Researcher: The starting design is a nanobody against a bacterial SnoaL-like domain-containing protein.

Nanobody: EVQLVESGGGLVQPGRSLTLSCAASGFTFDIFPLGWYRQAPGKQRELVALIEYSTTNYADSVKGRFTISRDNAKNSIYLQMNSLRPEDTALYYCAKFPAIGFDSDSSKLLYWGQGTQVTVSS

Target: MALDPQAIERMSADYTEAWNSGDPAKVASFYAPDAGIVINKGDPHMGTAAMQAMVAGFYAAVPDLELTCDGVLVAGDHAVFQWTFTGHDTETKNPLRVSGWEEWDLGPDLKVKASRGWFDAEDYARQIAGE

Predicted complex (target, then binder):
């Protein structure tokens, strides 16, 4: 059941690079085809097409989005990918710096089978507004 | 500037139907999640229906009776409300989410319409 933590760390770096490529398909490729992500208390984004749409939504909201991996915590085939993104809100043009994580269930092929993302949405809203 | 203008509210008898409309402008319409919220007197604003790309979600109290739809050519979303009940009486708001991942807590949303009143009464 335990996966190689160094392989997960390498996968996390590649995932970060995929986000920074601006290509939703590259990001979606890290998920199993029937996998999904729940972000905060939102509805699940299930499958490759929905995953690509979710990623494209973040790029539309933050056109200059840059993601940094702050760390990865590994527990067997479970991991927490810690991230920060920066950029500017597309509507207000105010600067953004938002931190959060993705909690992963990983398969033996290092594909994400399920993800639960979390960040402080109220803080994000304050930054959009320039507060 | 994000603008959301609701219309189509009114007084209707129980069991009847209404269609609400929300005309949107000032943003790239087809990318952002949009939804309908409602606020009954003395209650907090609650999510009724959400449309996120091709995915829809509904509050349990309206499932099977209400349908949200999106017309990208008209920059509009709609709420078809069938089998209306007195407890559906509320001020209905159109909302734009700033990004994916915002929950139903209205204190975190920045973009609201002015609302349209629906009253279900005999």

Numbering runs sequentially along each chain, without an antibody scheme. How does the binder sit?

Modeller: The structures and the direction of every binding change come from computation, with no measurement to confirm them. The binder's CDR3 lies against target Lys41, Met54 and the helix bearing Ala121, Glu122, Tyr124 and Ile128. CDR1 meets target Ala60, Ala61, Thr90 and Glu91, while CDR2 reaches target Asp43 and Ala53. This design is the reference until a candidate outperforms it.

Researcher: What does the mutation F102D do?

Modeller: Binder Phe102, in CDR3, rests on target Ala121 and Tyr124. With aspartate, predicted affinity is lower. No reliable pose emerges, but a charged group would probably be costly to bury against that largely nonpolar patch.

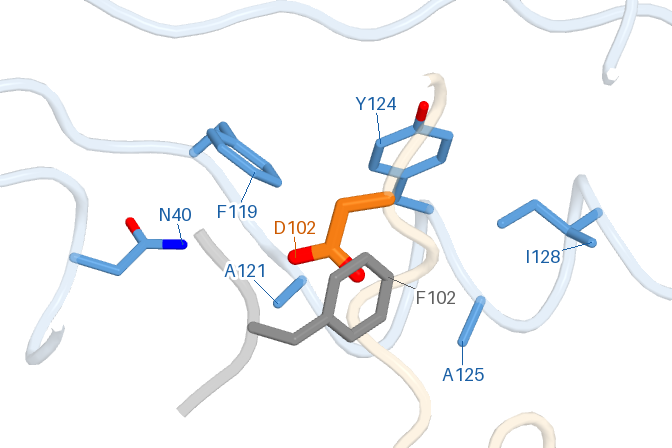
F102D overlaid on the reference pose, with the old side chain gray, the new one orange and target residues, including Ala121 and Tyr124, blue. Each close-up shows one of several predicted models, with close polar atoms joined by dashes; the text goes by what most predictions agree on, which may be fewer bonds.

Researcher: And an uncharged residue there, F102T?

Modeller: It replaces the same ring against target Ala121 and Tyr124, and it underperforms in silico. Its placement is uncertain. Threonine may be too short and polar to cover the patch, suggesting that charge is not the only concern.

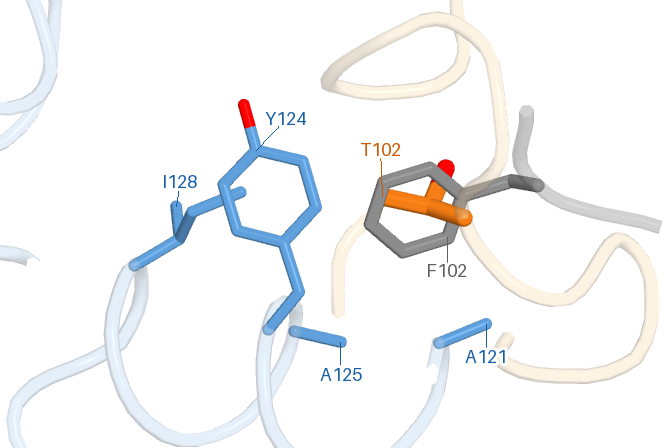
F102T beside target Ala121, Tyr124, Ala125 and Ile128.

Researcher: What about G26L+F27M in CDR1?

Modeller: Binder Gly26 grazes target Glu91, and binder Phe27 leans against it. The predicted effect is negative, with no dependable pose. Losing either glycine's backbone freedom or the aromatic ring could matter, and the pair does not separate them.

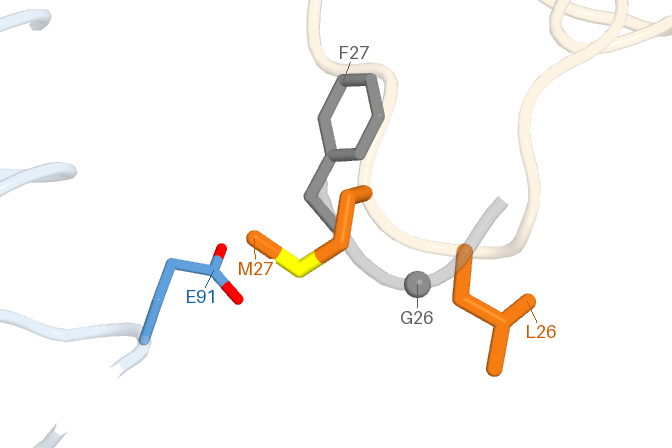
G26L+F27M overlaid on the reference pose near target Glu91.

Researcher: How does G101Q fare?

Modeller: Gly101 in the binder's CDR3 sits just within reach of target Ile39, Asn40 and Phe119. Predicted binding is reduced. The new contacts cannot be assigned, though glutamine may need more room than this part of the loop has.

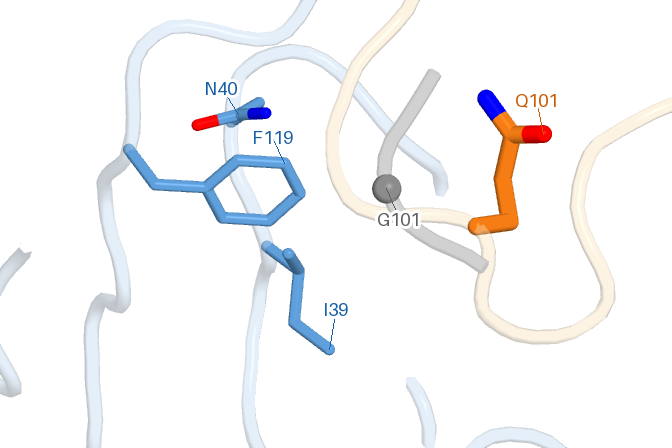
G101Q overlaid on the reference pose by target Ile39, Asn40 and Phe119.

Researcher: What happens with E52H in CDR2?

Modeller: Binder Glu52 makes light contact with target His45. This candidate is expected to be a weaker binder. Without a trustworthy pose, I can only suggest that an acidic group suits the neighbouring histidine better than a second histidine does.

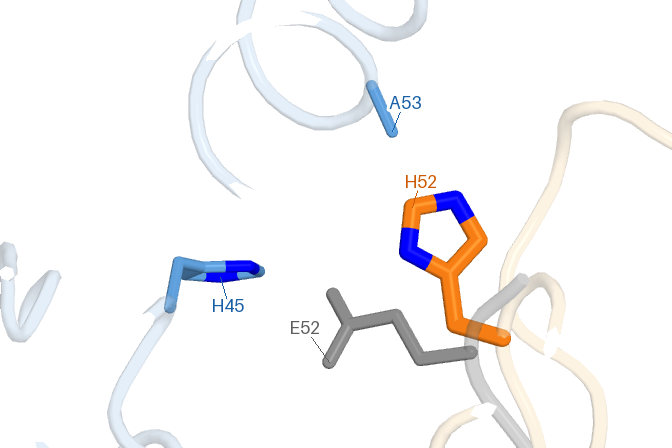
E52H overlaid on the reference pose near target His45 and Ala53.

Researcher: And the smaller E52S?

Modeller: Serine replaces the same glutamate beside target His45, and predicted affinity is again lower, with the pose unresolved. Since both a ring and a small side chain fall short, glutamate's charge or reach may contribute more than its light contact suggests.

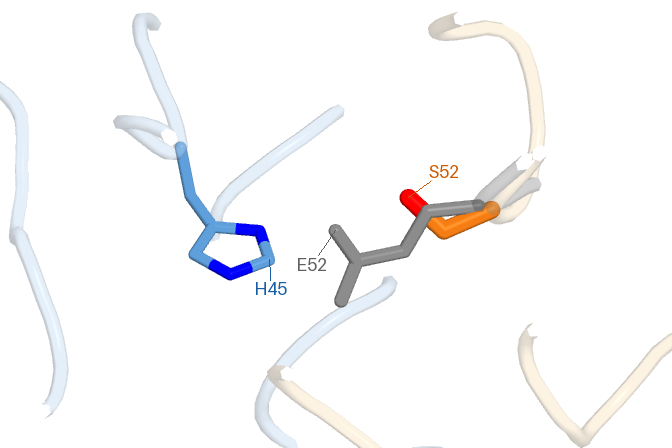
E52S overlaid on the reference pose beside target His45.

Researcher: What comes of G101N+F102M?

Modeller: Binder Gly101 skims target Ile39, Asn40 and Phe119, while binder Phe102 covers target Ala121 and Tyr124. The pair underperforms in silico and has no convincing placement. Methionine stays hydrophobic, so crowding by asparagine is plausible given G101Q, but neither mutation is isolated.

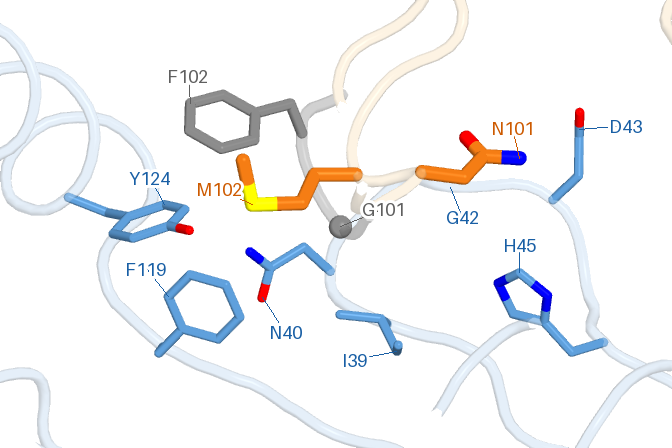
G101N+F102M among target Ile39, Asn40, Phe119 and Tyr124.

Researcher: And I100Y+F102D, both in CDR3?

Modeller: Binder Ile100 contacts target Met54, and binder Phe102 contacts target Ala121 and Tyr124. Together the mutations reduce predicted binding, leaving no clear pose. Aspartate is unfavorable alone, so this shows only that tyrosine does not rescue it. The starting design remains the reference.

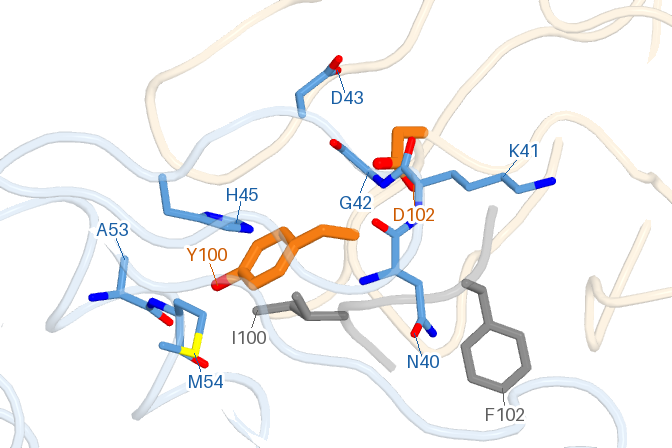
I100Y+F102D overlaid on the reference pose near target Asn40, His45 and Met54.

Researcher: What does I31V+S106N give?

Modeller: Binder Ile31 in CDR1 rests on target Ala60, while Ser106 in CDR3 has no consistent partner. Predicted affinity is higher, and both mutations enter the reference.

The pose shifts. Binder Val31 meets target Ala56 and Gly57, and binder Asn106 brushes target Ala121 and Glu122. Binder Val2, Phe32 and Thr55 gain contacts with target Glu91, Ala60 and Asp43, respectively. Meanwhile, binder Lys108 leaves target Ala121 and Glu122, and binder Leu110 leaves target Ile128. The smaller valine may let CDR1 settle against the helix, but the credit belongs to the pair.

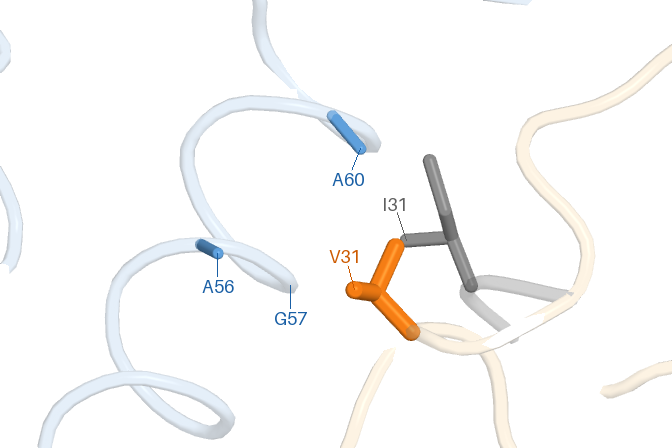
I31V beside target Ala56, Gly57 and Ala60.

Researcher: From that reference, what about L109Y?

Modeller: Leu109 in the binder's CDR3 lies against target Ala125. With tyrosine, predicted binding is greatly improved. The ring keeps that contact and extends to target Ala129, and the residue forms a hydrogen bond to target Glu131. Tyrosine probably suits this helix end because it can cover small nonpolar side chains while offering a hydroxyl to the acid beyond. This candidate becomes the reference.

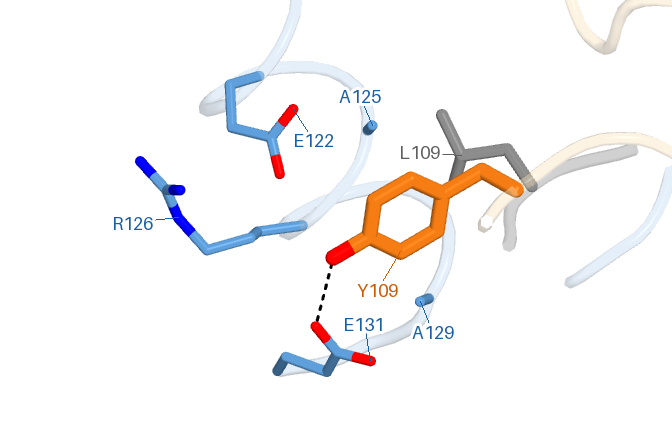
L109Y with target Ala125, Arg126, Ala129 and Glu131.

Researcher: How does G101S compare?

Modeller: In the current reference, binder Gly101 makes a backbone hydrogen bond to target Asn40. The predicted effect of serine is strongly negative, and no pose is dependable. Even a small side chain may disturb the close approach or backbone shape that this bond requires.

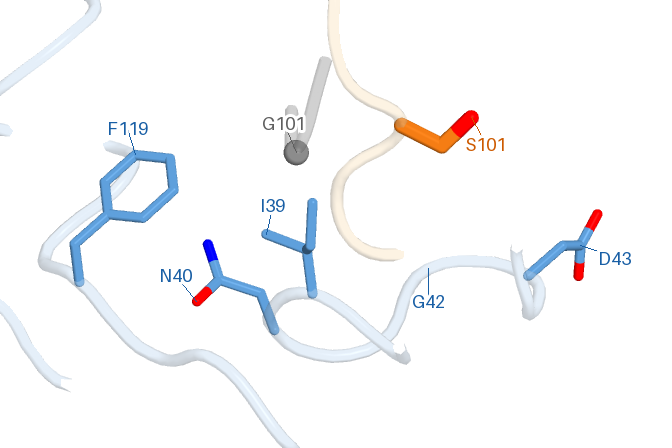
G101S near target Ile39, Asn40 and Phe119.

Researcher: What about K96L, at the base of CDR3?

Modeller: Binder Lys96 only just reaches target Glu91. Predicted affinity is far lower with leucine, and the binder cannot be placed reliably. So faint a contact does not explain so large a loss. Lysine might supply electrostatic attraction or support the loop's shape.

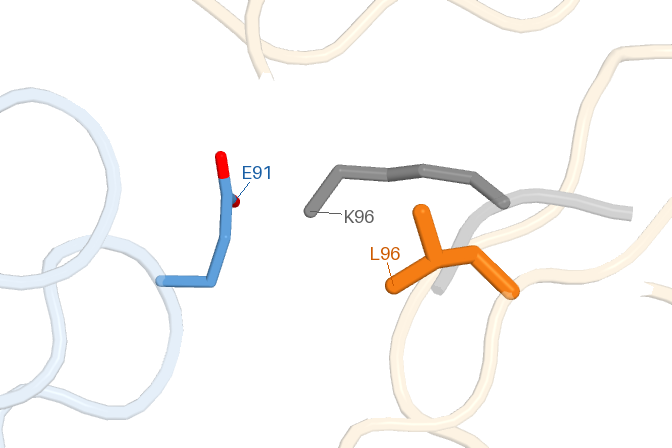
K96L beside target Glu91.

Researcher: And G101A?

Modeller: This adds a methyl group where the binder's backbone bonds to target Asn40. It underperforms in silico by a wide margin. Binder Ala101 presses against target Ile39 and Phe119, and binder Lys108 gains a salt bridge to target Glu131, while binder Ile100 loses target Met54. The added contacts apparently cannot replace glycine's compactness or the backbone angles it allows.

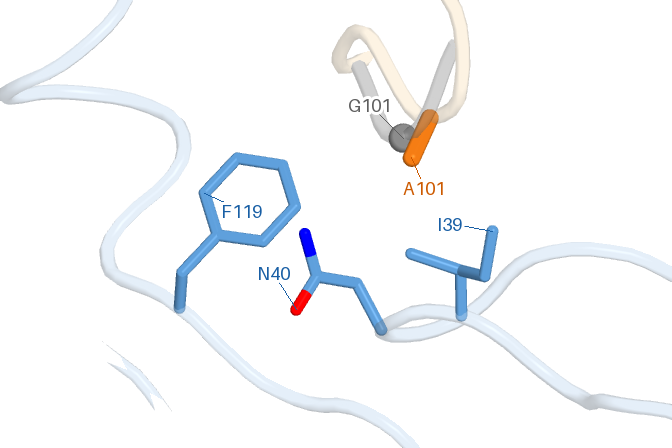
G101A with target Ile39, Asn40 and Phe119.

Researcher: What does I100Y do alone?

Modeller: Binder Ile100 now nestles against target Met54 and Phe58. The tyrosine candidate is expected to be a much weaker binder. In a shifted pose, it contacts target Ile39, Phe58, Phe119 and Tyr124, with a backbone hydrogen bond to target His45. Binder Ala99 gains target Gly57, and binder Asp105 forms a salt bridge with target Lys41.

However, binder Phe32, Glu52 and Thr55 lose their respective contacts with target Ala61, His45 and Asp43, and Glu52 ends up near that negatively charged aspartate. The bulky ring seems to find room at the expense of the other loops.

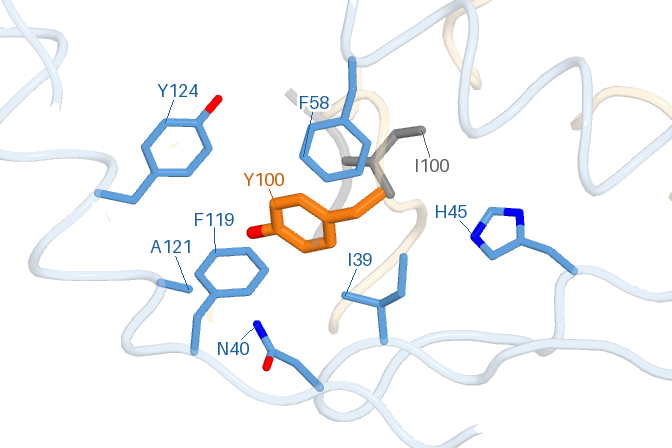
I100Y among target Ile39, His45, Phe58, Phe119 and Tyr124.

Researcher: How about G26N+I100D?

Modeller: Binder Gly26 lightly touches target Glu91, and binder Ile100 sits on target Met54 and Phe58. Predicted binding is sharply reduced, without a credible pose. Putting a charge among those hydrophobic residues is the likely cause, although asparagine may contribute.

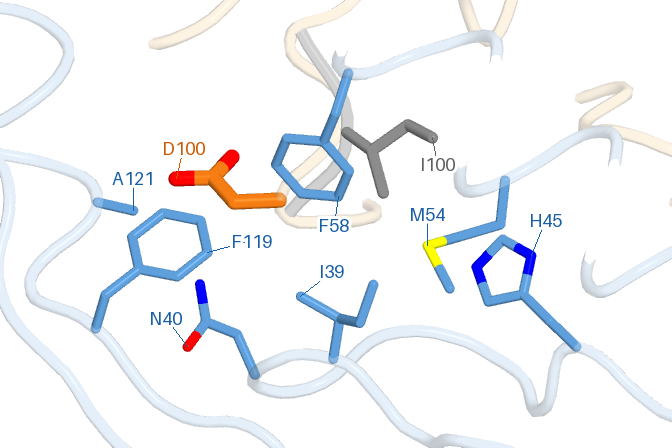
I100D overlaid on the reference pose near target Met54, Phe58 and Phe119.

Researcher: What is the result for A99V+N106R?

Modeller: In the binder's CDR3, Ala99 rests on target Tyr124, and Asn106 now hydrogen-bonds to target Glu122. The predicted effect is negative, so the reference stands.

Valine adds target Phe58 to its Tyr124 contact, but arginine merely grazes target Glu122 despite their opposite charges. Binder Tyr53 trades target Ala49 and Ala50 for Met54, while binder Ile100 trades target Met54 for His45. Either the lost hydrogen bond or this repacking could be responsible.

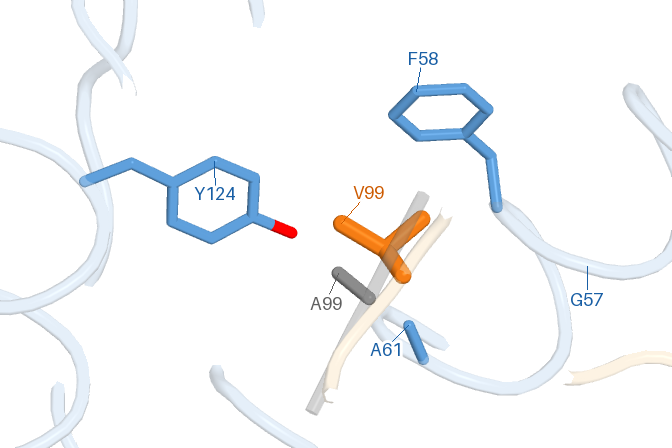
A99V with target Gly57, Phe58, Ala61 and Tyr124.

Researcher: And F102L?

Modeller: Binder Phe102 here lies along target Tyr124, Ala125 and Ile128. Leucine outperforms it in silico and is carried forward. It contacts target Ala121, Tyr124 and Ala125. Binder Asn57 gains target Asp43 and binder Tyr109 gains target Arg126, although binder Ile100 loses target Met54. Leucine probably fits the helix more easily than the ring, while keeping the hydrophobic bulk that aspartate and threonine lack.

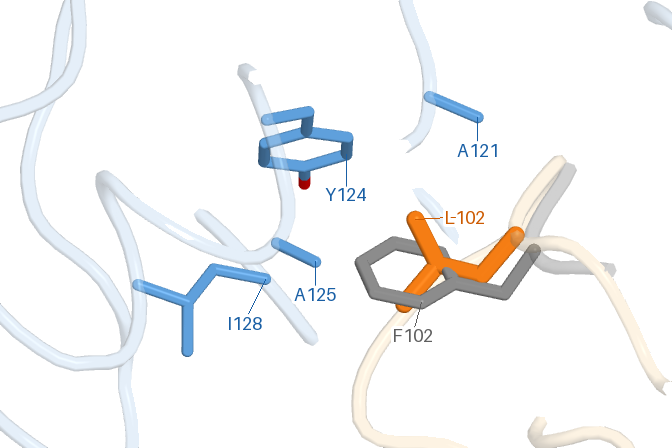
F102L beside target Ala121, Tyr124, Ala125 and Ile128.

Researcher: What follows from K108N+Y109V?

Modeller: Binder Lys108 brushes target Glu131. Binder Tyr109 spans target Ala125, Arg126, Ala129 and Glu131, hydrogen-bonding to that glutamate. For the pair, predicted affinity is much lower and the pose is uncertain. Valine has neither tyrosine's reach nor its hydroxyl, an explanation consistent with L109Y, but removing lysine may also count.

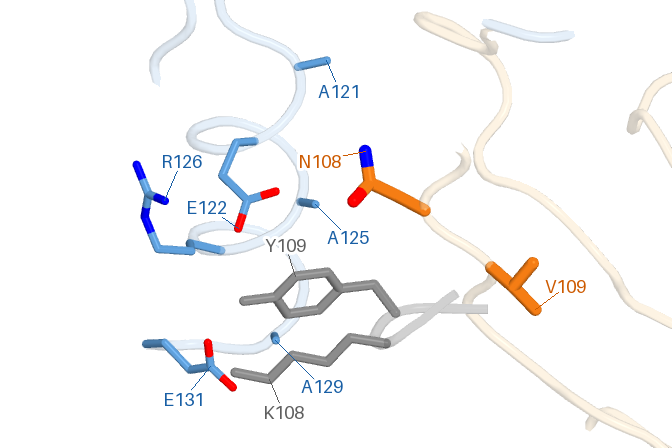
K108N+Y109V overlaid on the reference pose near target Ala125, Arg126, Ala129 and Glu131.

Researcher: Which design is best overall?

Modeller: The one carrying I31V+F102L+S106N+L109Y. It is expected to be a much stronger binder than the start, and its interface is modelled with confidence.

Its sequence is: EVQLVESGGGLVQPGRSLTLSCAASGFTFDVFPLGWYRQAPGKQRELVALIEYSTTNYADSVKGRFTISRDNAKNSIYLQMNSLRPEDTALYYCAKFPAIGLDSDNSKYLYWGQGTQVTVSS

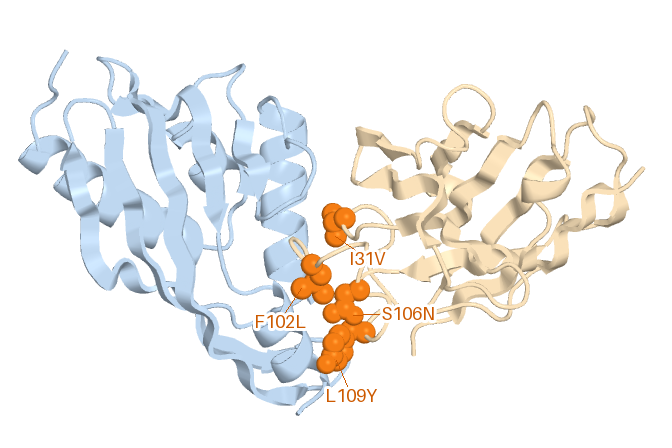
The whole final complex, with the target pale blue, the binder pale orange and side chains that differ from the start as orange spheres.

Researcher: What does this target want from a binder?

Modeller: The predictions favor a CDR3 that lays hydrophobic side chains along the target helix from Ala121 to Ala129. Binder Pro98, Ala99 and Leu102 provide that surface, and Tyr109 extends it with a hydrogen bond to target Glu131. They also favor isoleucine at binder position 100, against target Gly57 and Phe58, and glycine at 101, whose backbone bonds to target Asn40.

Around that core, binder Val31 and Phe32 cover the target helix from Ala56 to Ala61, with valine supported only in combination with binder Asn106. In CDR2, Glu52 meets target His45, Tyr53 covers target Ala49, Ala50 and Ala53, and Thr55 and Asn57 meet target Asp43.

On the binder, the predictions argue against any side chain at 101, short polar or acidic residues at 102, and a bulky ring or, probably, a charge at 100. They also favor keeping Glu52 and Lys96, however modest their contacts look.